# Nanobody design against a Moraxella VRR-NUC domain-containing protein

Target, the VRR-NUC domain-containing protein from Moraxella: MKHQEDSEQMAIIKWAKWQKHGDGKLSDYLHHSPNGGKRHIATAKRFKAMGTLAGFPDLFLFIPKGGYHGLFVELKVKGGRTNDNQKTMIERLIKQGYMAVVCFGADDAIQAIKNYIGMGA

Starting nanobody, numbered sequentially along its chain: QVQLQESGGGLVQAGGSLRLSCAASGSTFSTAILGWYRQAPGKEREFVATIESGGSTNYADSVKGRFTISRDNAKNTVYLQMNSLKPEDTAVYYCAVWDPFLTDPAHKSFYWGQGTQVTVSS

Folding the sequences together gives this model.
């Protein structure tokens, strides 16, 4: 499950490296937030103390489109669920003028990114 | 599986009105953000209007005061009332559905409709 999600995310980044945006690539504007994974307890406590937010989405595209400031993607593998922290964060992001969505796998996330870009100015 | 069907497009004289409808089948709008976008020949698609699940709306400056987006969750339908139409409103109009809390891998977070042509003659 965890390794499958990492593979799906790497596929998204690999795809984004081949997509033009401005003078560069879409991958130049697509950030991975390392919100999960196995961590030593002391490291996890330190990151929380430094302001790491529970439920923060995995991917952020900081390109404004369609009246939104950017797109956040919460990436799930098949059978994954959105917890209360993730739901709360998604709601906050939407209220702040971002698009935020849950996607299942790389193909779904790539399509969501394409649809977001297609919203235009 | 969500399918979107626009209707209500057509040819209208400048100053006239049209009402676009977009009906969804196979799923519910209740948590979704619904929108209308348009694309004129040779131009990029552009934002027209959105309506959030709580009823909050947003409009492009070019249509404010003339266009009204609304939703009827019982009918799974979003509407665009277009008044005081101008030739520059001529475009293919697309409805869009964003579902921020998709929990079923058979459903996508975002759907486009097929589009409906609106032509405003001078």
């Amino acid at each position: 499950m965890k390794h499958q999600e990492d593979s799906e995310q790497m596929a998204i980044i690999k795809w984004a490296k081949w997509q033009k945006h401005g003078d560069g690539k879409l991958s130049d504007y697509l950030h991975h937030s390392p919100n999960g994974g196995k961590r030593h307890i002391a490291t996890a406590k330190r990151f929380k103390a430094m302001g790491t937010l529970a439920g923060f989405p995995d991917l952020f595209l900081f390109i404004p489109k369609g009246g939104y400031h950017g797109l956040f993607v919460e990436l799930k593998v098949k059978g994954g669920r959105t917890n209360d922290n993730q739901k709360t964060m998604i709601e906050r992001l939407i209220k702040q003028g971002y698009m935020a969505v849950v996607c299942f796998g790389a193909d779904d996330a790539i399509q969501a990114i394409k649809n977001y870009i297609g919203m235009g100015a | 599986q969500v399918q979107l069907q626009e209707s209500g497009g057509g040819l209208v004289q400048a100053g006239g009105s049209l009402r676009l409808s977009c009906a969804a089948s196979g799923s519910t709008f209740s948590t979704a953000i619904l929108g209308w976008y348009r694309q004129a020949p040779g131009k990029e698609r552009e934002f027209v209007a959105t309506i959030e699940s709580g009823g909050s709306t947003n409009y492009a400056d070019s249509v404010k005061g003339r266009f009204t987006i609304s939703r009827d969750n019982a009918k799974n339908t979003v509407y665009l009332q277009m008044n005081s139409l101008k030739p520059e409103d001529t475009a293919v109009y697309y409805c869009a559905v964003w579902d921020p809390f998709l929990t079923d891998p058979a459903h996508k977070s975002f759907y486009w409709g097929q589009g409906t042509q609106v032509t405003v003659s001078s």

All structures here are computer models, and all binding effects are predicted from them rather than measured.

## The middle of CDR3

The starting nanobody is the first reference. Its F101, in CDR3, lies against K87, I90 and E91 on a target helix. Might the F101N variant be expected to bind more poorly?

Yes, poorer binding is expected. N101 finds no stable contact, and neighbouring P100 loses its backbone hydrogen bond to target V102. A small polar amide probably cannot replace a ring that covers isoleucine and the nonpolar stems of lysine and glutamate.

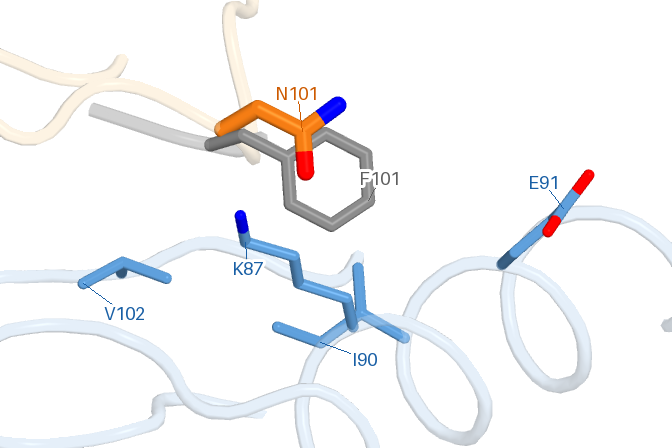
F101N beside target K87, I90, E91 and V102, with the old side chain gray, the new one orange and target residues blue. These views use one predicted model apiece and draw its polar contacts as dashes; the text goes by what most predictions agree on, which may be fewer bonds.

Besides that hydrogen bond, the binder's P100 rests on target I94. Is P100A going to bind worse in the prediction?

No, about equally, so the reference stays. Alanine gives up I94 but keeps the bond to target V102, suggesting that the backbone pairing matters more here than the proline ring.

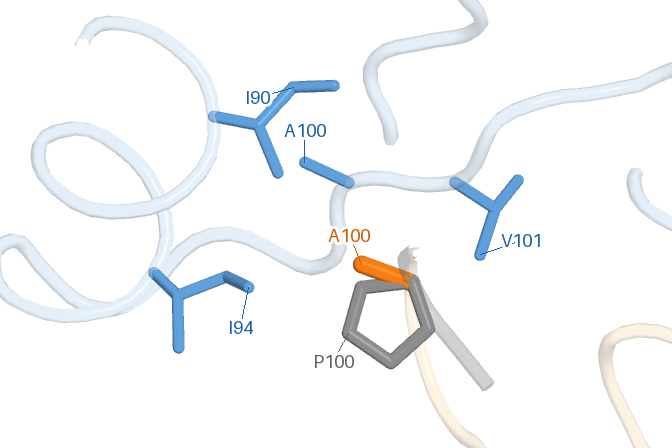
P100A near target I90, I94, A100 and V101.

The binder's L102 only grazes target V102 and F104. True or false: L102V changes predicted binding very little.

True, and the change is not kept. Valine still brushes target F104, while the binder's W98 gains contact with target A100. Leucine's light contacts seem to contribute little.

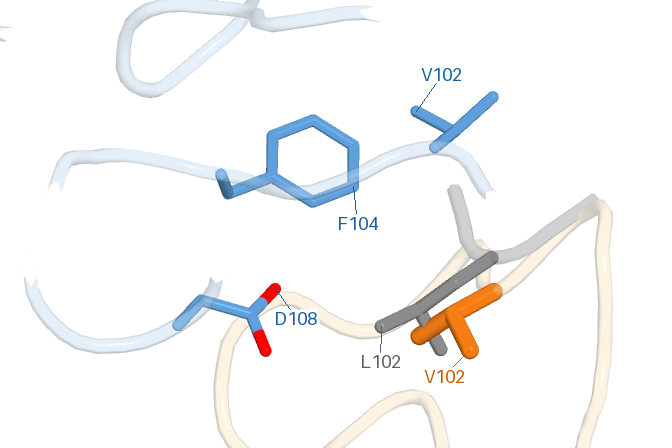
L102V near target V102, F104 and D108.

The binder's D104 has only a glancing contact with target F104. Does D104S improve predicted binding?

No, it is roughly neutral and is set aside. Serine skims the same ring, so the aspartate's charge apparently does little in this pose.

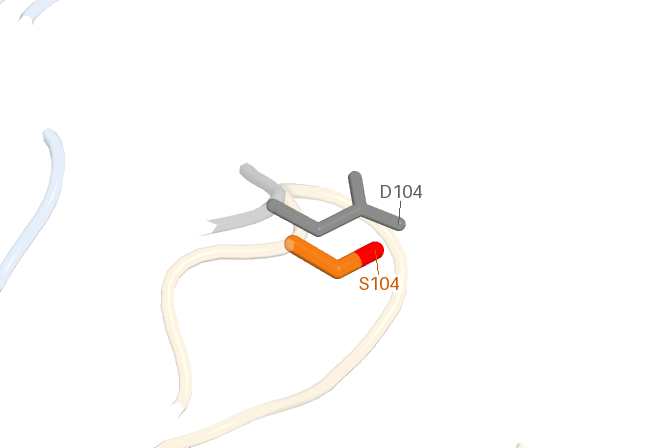
D104S, with no target residue close enough to be drawn.

## CDR1 and the helix contacts

In CDR1, the binder's I33 leans on target I94, on the same helix where F101 meets K87, I90 and E91. How is predicted binding affected by I33L with F101P?

Very negatively. The model cannot place this design with confidence, so its contacts are unknown. Proline removes the aromatic ring and restricts the backbone, a plausible cause given F101N, although I33L may share responsibility.

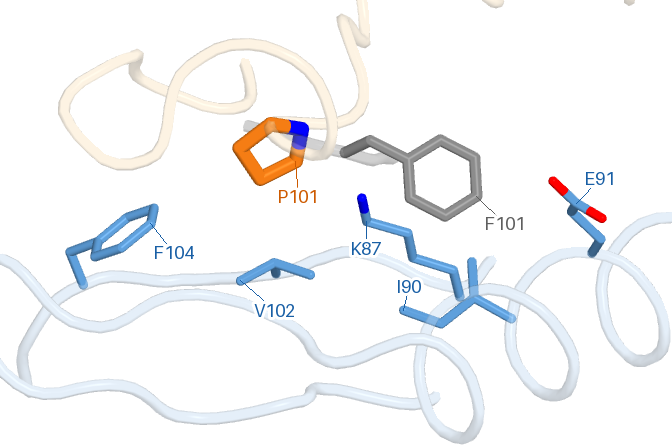
F101P near target K87, I90, E91, V102 and F104.

Another design replaces those same helix-facing residues through I33V and F101D. Which is predicted to bind more strongly, this design or the reference?

The reference. Again no reliable pose emerges. Aspartate would bring a negative charge near target E91 and cover I90 poorly, while valine shortens the reach toward I94. Either could hurt, but every design lacking F101 has fallen behind.

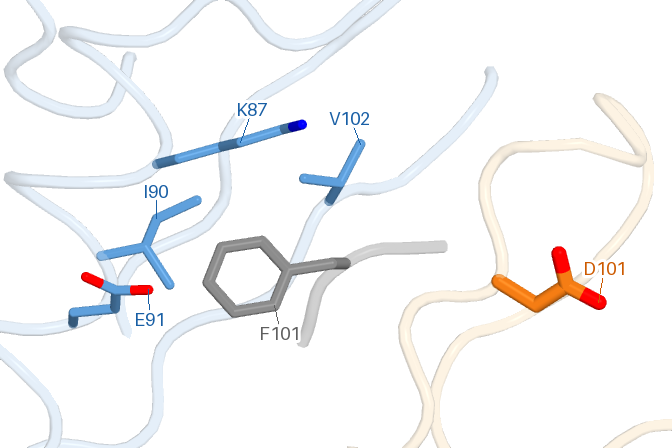
F101D, laid onto the earlier design's pose, beside target K87, I90, E91 and V102.

Late in CDR3, the binder's F110 sits against N115 on another target helix and hydrogen-bonds to it through its own backbone. Might F110R be expected to bind more poorly?

Yes, far poorer binding is expected, with no trustworthy pose to inspect. Arginine can offer the same backbone groups, so the side chain is the likely cause. A flat, nonpolar ring may seat this end of the loop better than a flexible, charged chain.

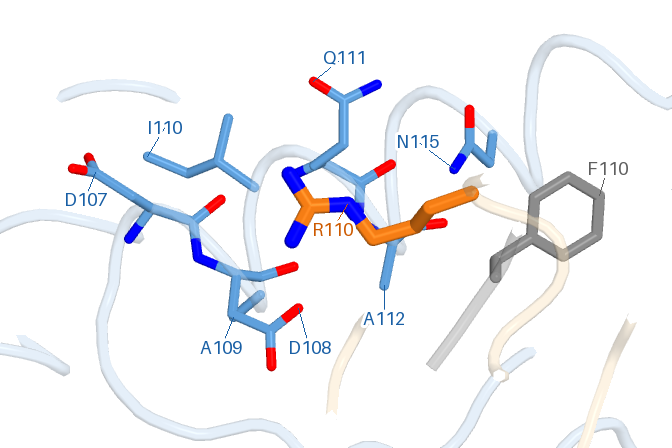
F110R, laid onto the earlier design's pose, near target D108, Q111, A112 and N115.

The binder's P100 contacts target I94 and V102, and its P105 rests on target F104. Is a design with P100W and P105I going to bind worse in the model?

Yes, worse, and its placement is uncertain. Tryptophan may be too bulky beside the backbone pairing, or losing both prolines may loosen the loop. This design cannot separate the two changes.

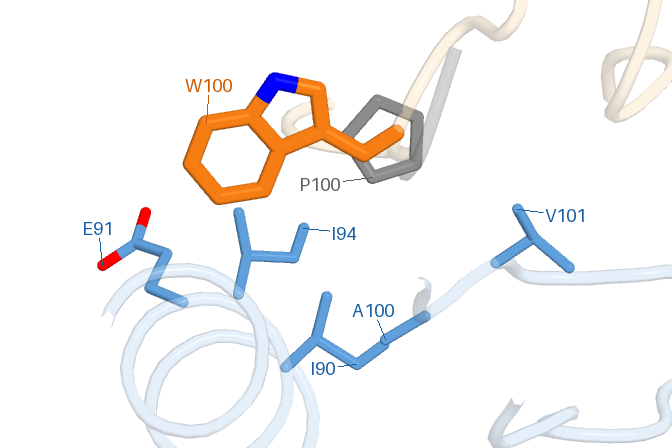
P100W near target I90, E91, I94, A100 and V101.

## CDR3 along the target's strand

Consider again the binder's L102, which lightly touches target V102 and F104. True or false: L102A makes little difference to predicted binding.

False; predicted binding improves, and this design becomes the reference. Alanine keeps the same faint contacts, while T50 in the binder's CDR2 now meets target Y68. The local contacts do not explain the gain. Perhaps trimming the side chain further than valine does lets the nanobody settle differently.

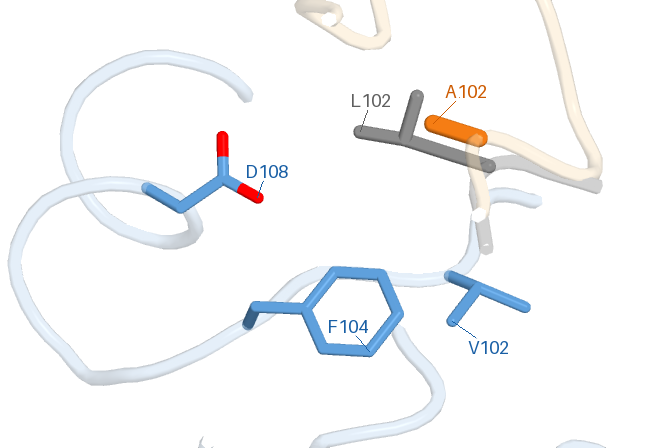
L102A near target V102, F104 and D108.

In this reference, the binder's T103 brushes target F104, and P105 no longer holds a steady contact. Does T103D with P105A improve predicted binding?

No, the pair is roughly neutral and is dropped. D103 grazes target F104, and A105 grazes target K78 and F104. In the framework, Y37 loses a hydrogen bond to the target's G66 backbone, and E44 loses a salt bridge to target K65. Both changed positions appear peripheral and fairly tolerant.

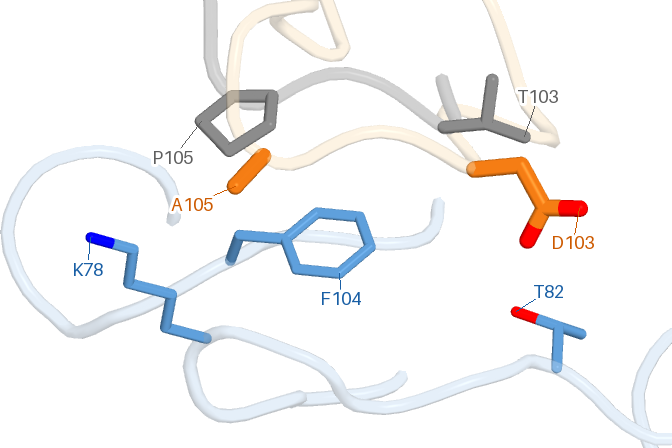
T103D and P105A near target K78, T82 and F104.

The binder's D104 also lacks a stable partner in the reference. How is predicted binding affected by D104E?

Negatively, so the reference stands. The longer acid merely brushes target F104. The binder's W98 gains contact with target Y68 and I94, including a hydrogen bond to Y68, but leaves Y116 and M119, and the binder's T50 loses Y68. This rearrangement may cost more than the glutamate earns in this setting.

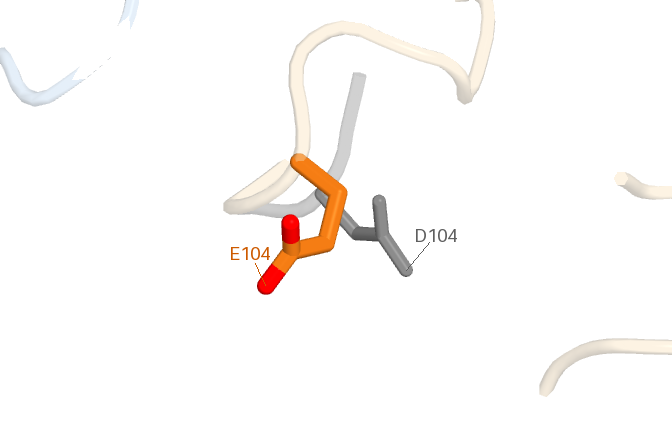
D104E, with no target residue near enough to be shown.

The binder's S109 lies on target V101, and F110 now touches target N115 and M119. Rank S109P with F110D against the reference: which is predicted to bind more strongly?

The reference, by a wide margin. The design yields no dependable pose. As with F110R, a charge replaces the ring, here one poorly suited to methionine. Proline at 109 could also distort the loop, so the loss cannot be assigned to F110D alone.

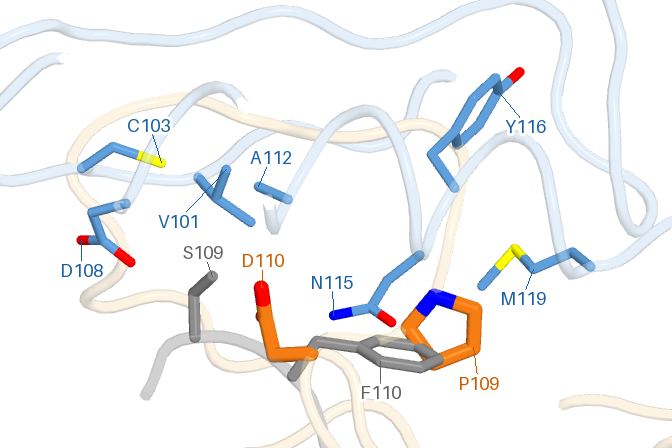
S109P and F110D, laid onto the earlier design's pose, near target V101, D108, N115, Y116 and M119.

## CDR2 and its companion loops

In CDR2, the binder's N58 hydrogen-bonds to the backbone of G67 in a target loop. Might N58D be expected to bind more poorly?

Yes, weaker binding is expected. D58 holds no steady contact, and the binder's Y37 and E44 lose their polar links to target G66 and K65, while its F47 leaves G67. The binder's W98 gains contacts with target Y68, I94 and A100, apparently too little to compensate. Asparagine can donate a hydrogen bond to a backbone carbonyl and aspartate cannot, which likely loosens the hold on this loop.

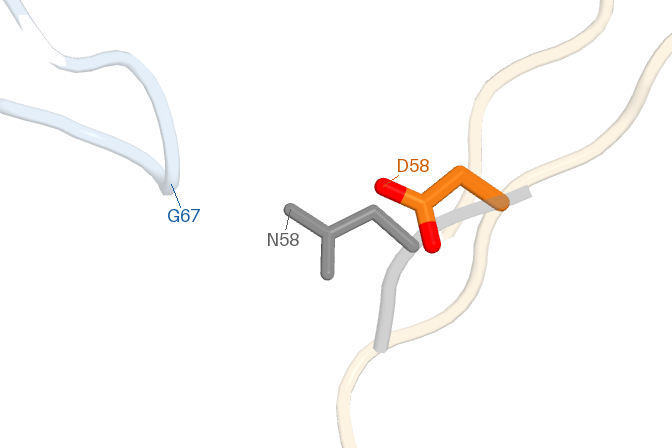
N58D beside target G67.

Also in CDR2, the binder's E52 presses on target I94, while D104 in CDR3 remains unpartnered. Is E52N with D104E going to bind worse in the prediction?

No, better, and both changes enter the reference. N52 only skims target I94 and K95. E104 now lies against target K78 and F104 and hydrogen-bonds to the G79 backbone. The binder's I33 and W98 gain target Y68, and its F47 forms a backbone hydrogen bond with target A121, although the E44 salt bridge to target K65 disappears.

Since D104E alone lost against the same reference, its value appears to depend on context. Removing a charge beside nonpolar I94 may allow a pose in which the glutamate reaches its partners, but E52N is never tested alone.

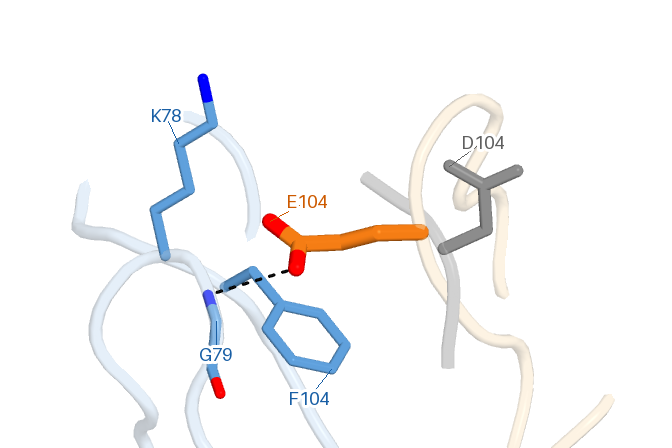
D104E beside target K78, G79 and F104.

The binder's L34 in CDR1 just reaches target Y68, and its D99 in CDR3 just reaches target V101. True or false: L34F with D99L leaves predicted binding almost unchanged.

False; predicted binding improves, and both changes are carried forward. Neither new residue steadily touches the target, and the binder's W98 loses contact with target N115, so the contacts do not account for the gain. These more hydrophobic residues might support the loops from within, though their separate effects are unknown.

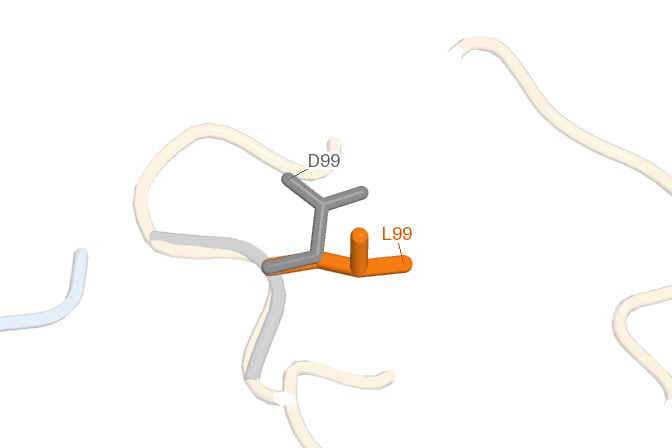
D99L, with no target residue within drawing distance.

The binder's P100 still contacts target I94 and V102, and its E104 engages target K78, G79 and F104. Does P100I with E104N improve predicted binding?

No, predicted binding worsens, and the pair is discarded. I100 keeps proline's contacts and adds target M99, but N104 has no stable partner. The binder's H107 loses target F104 and its hydrogen bond to the target's V102 backbone, and W98 loses target Y68. The shorter, uncharged side chain at 104 is the likelier cause, though neither change is isolated.

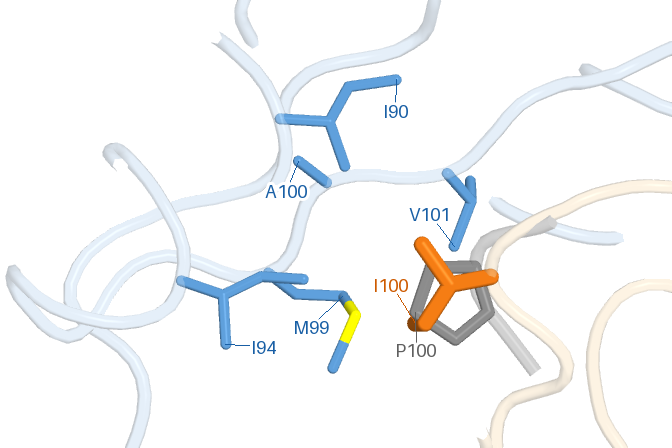
P100I near target I90, I94, M99, A100 and V101.

## The whole interface

The best design carries L34F, E52N, D99L, L102A and D104E. It has a confidently modelled interface and is predicted to bind far better than the starting nanobody.

Its sequence: QVQLQESGGGLVQAGGSLRLSCAASGSTFSTAIFGWYRQAPGKEREFVATINSGGSTNYADSVKGRFTISRDNAKNTVYLQMNSLKPEDTAVYYCAVWLPFATEPAHKSFYWGQGTQVTVSS

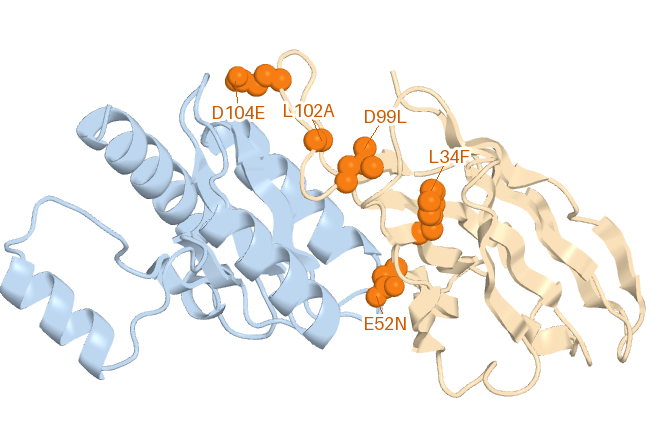
The final complex, with the target pale blue, the binder pale orange and side chains that differ from the start as orange spheres.

The predictions favor a binder that keeps aromatic rings in CDR3: F101 against target K87, I90 and E91, and F110 against target N115 and M119. The binder's W98, never varied, spans target Y68, M99, V101, Y116 and M119, while its I33 covers target Y68, I94 and M99. Framework residues Y37, F47 and W112 extend the contact over target G66, G67 and M119.

Around this core, the models favor a hydrogen-bond donor at binder position 58 for the target's G67 backbone, and a compact residue at 100 that preserves the pairing with target V102. They prefer alanine at 102, glutamate at 104 when accompanied by N52, and F34 with L99 as a pair. Positions 103 and 105 appear more forgiving.

The predictions argue against polar or charged replacements for the rings at 101 and 110, and against aspartate at 58. Proline at 101 or 109 and tryptophan at 100 also look risky, although each appears only alongside another change.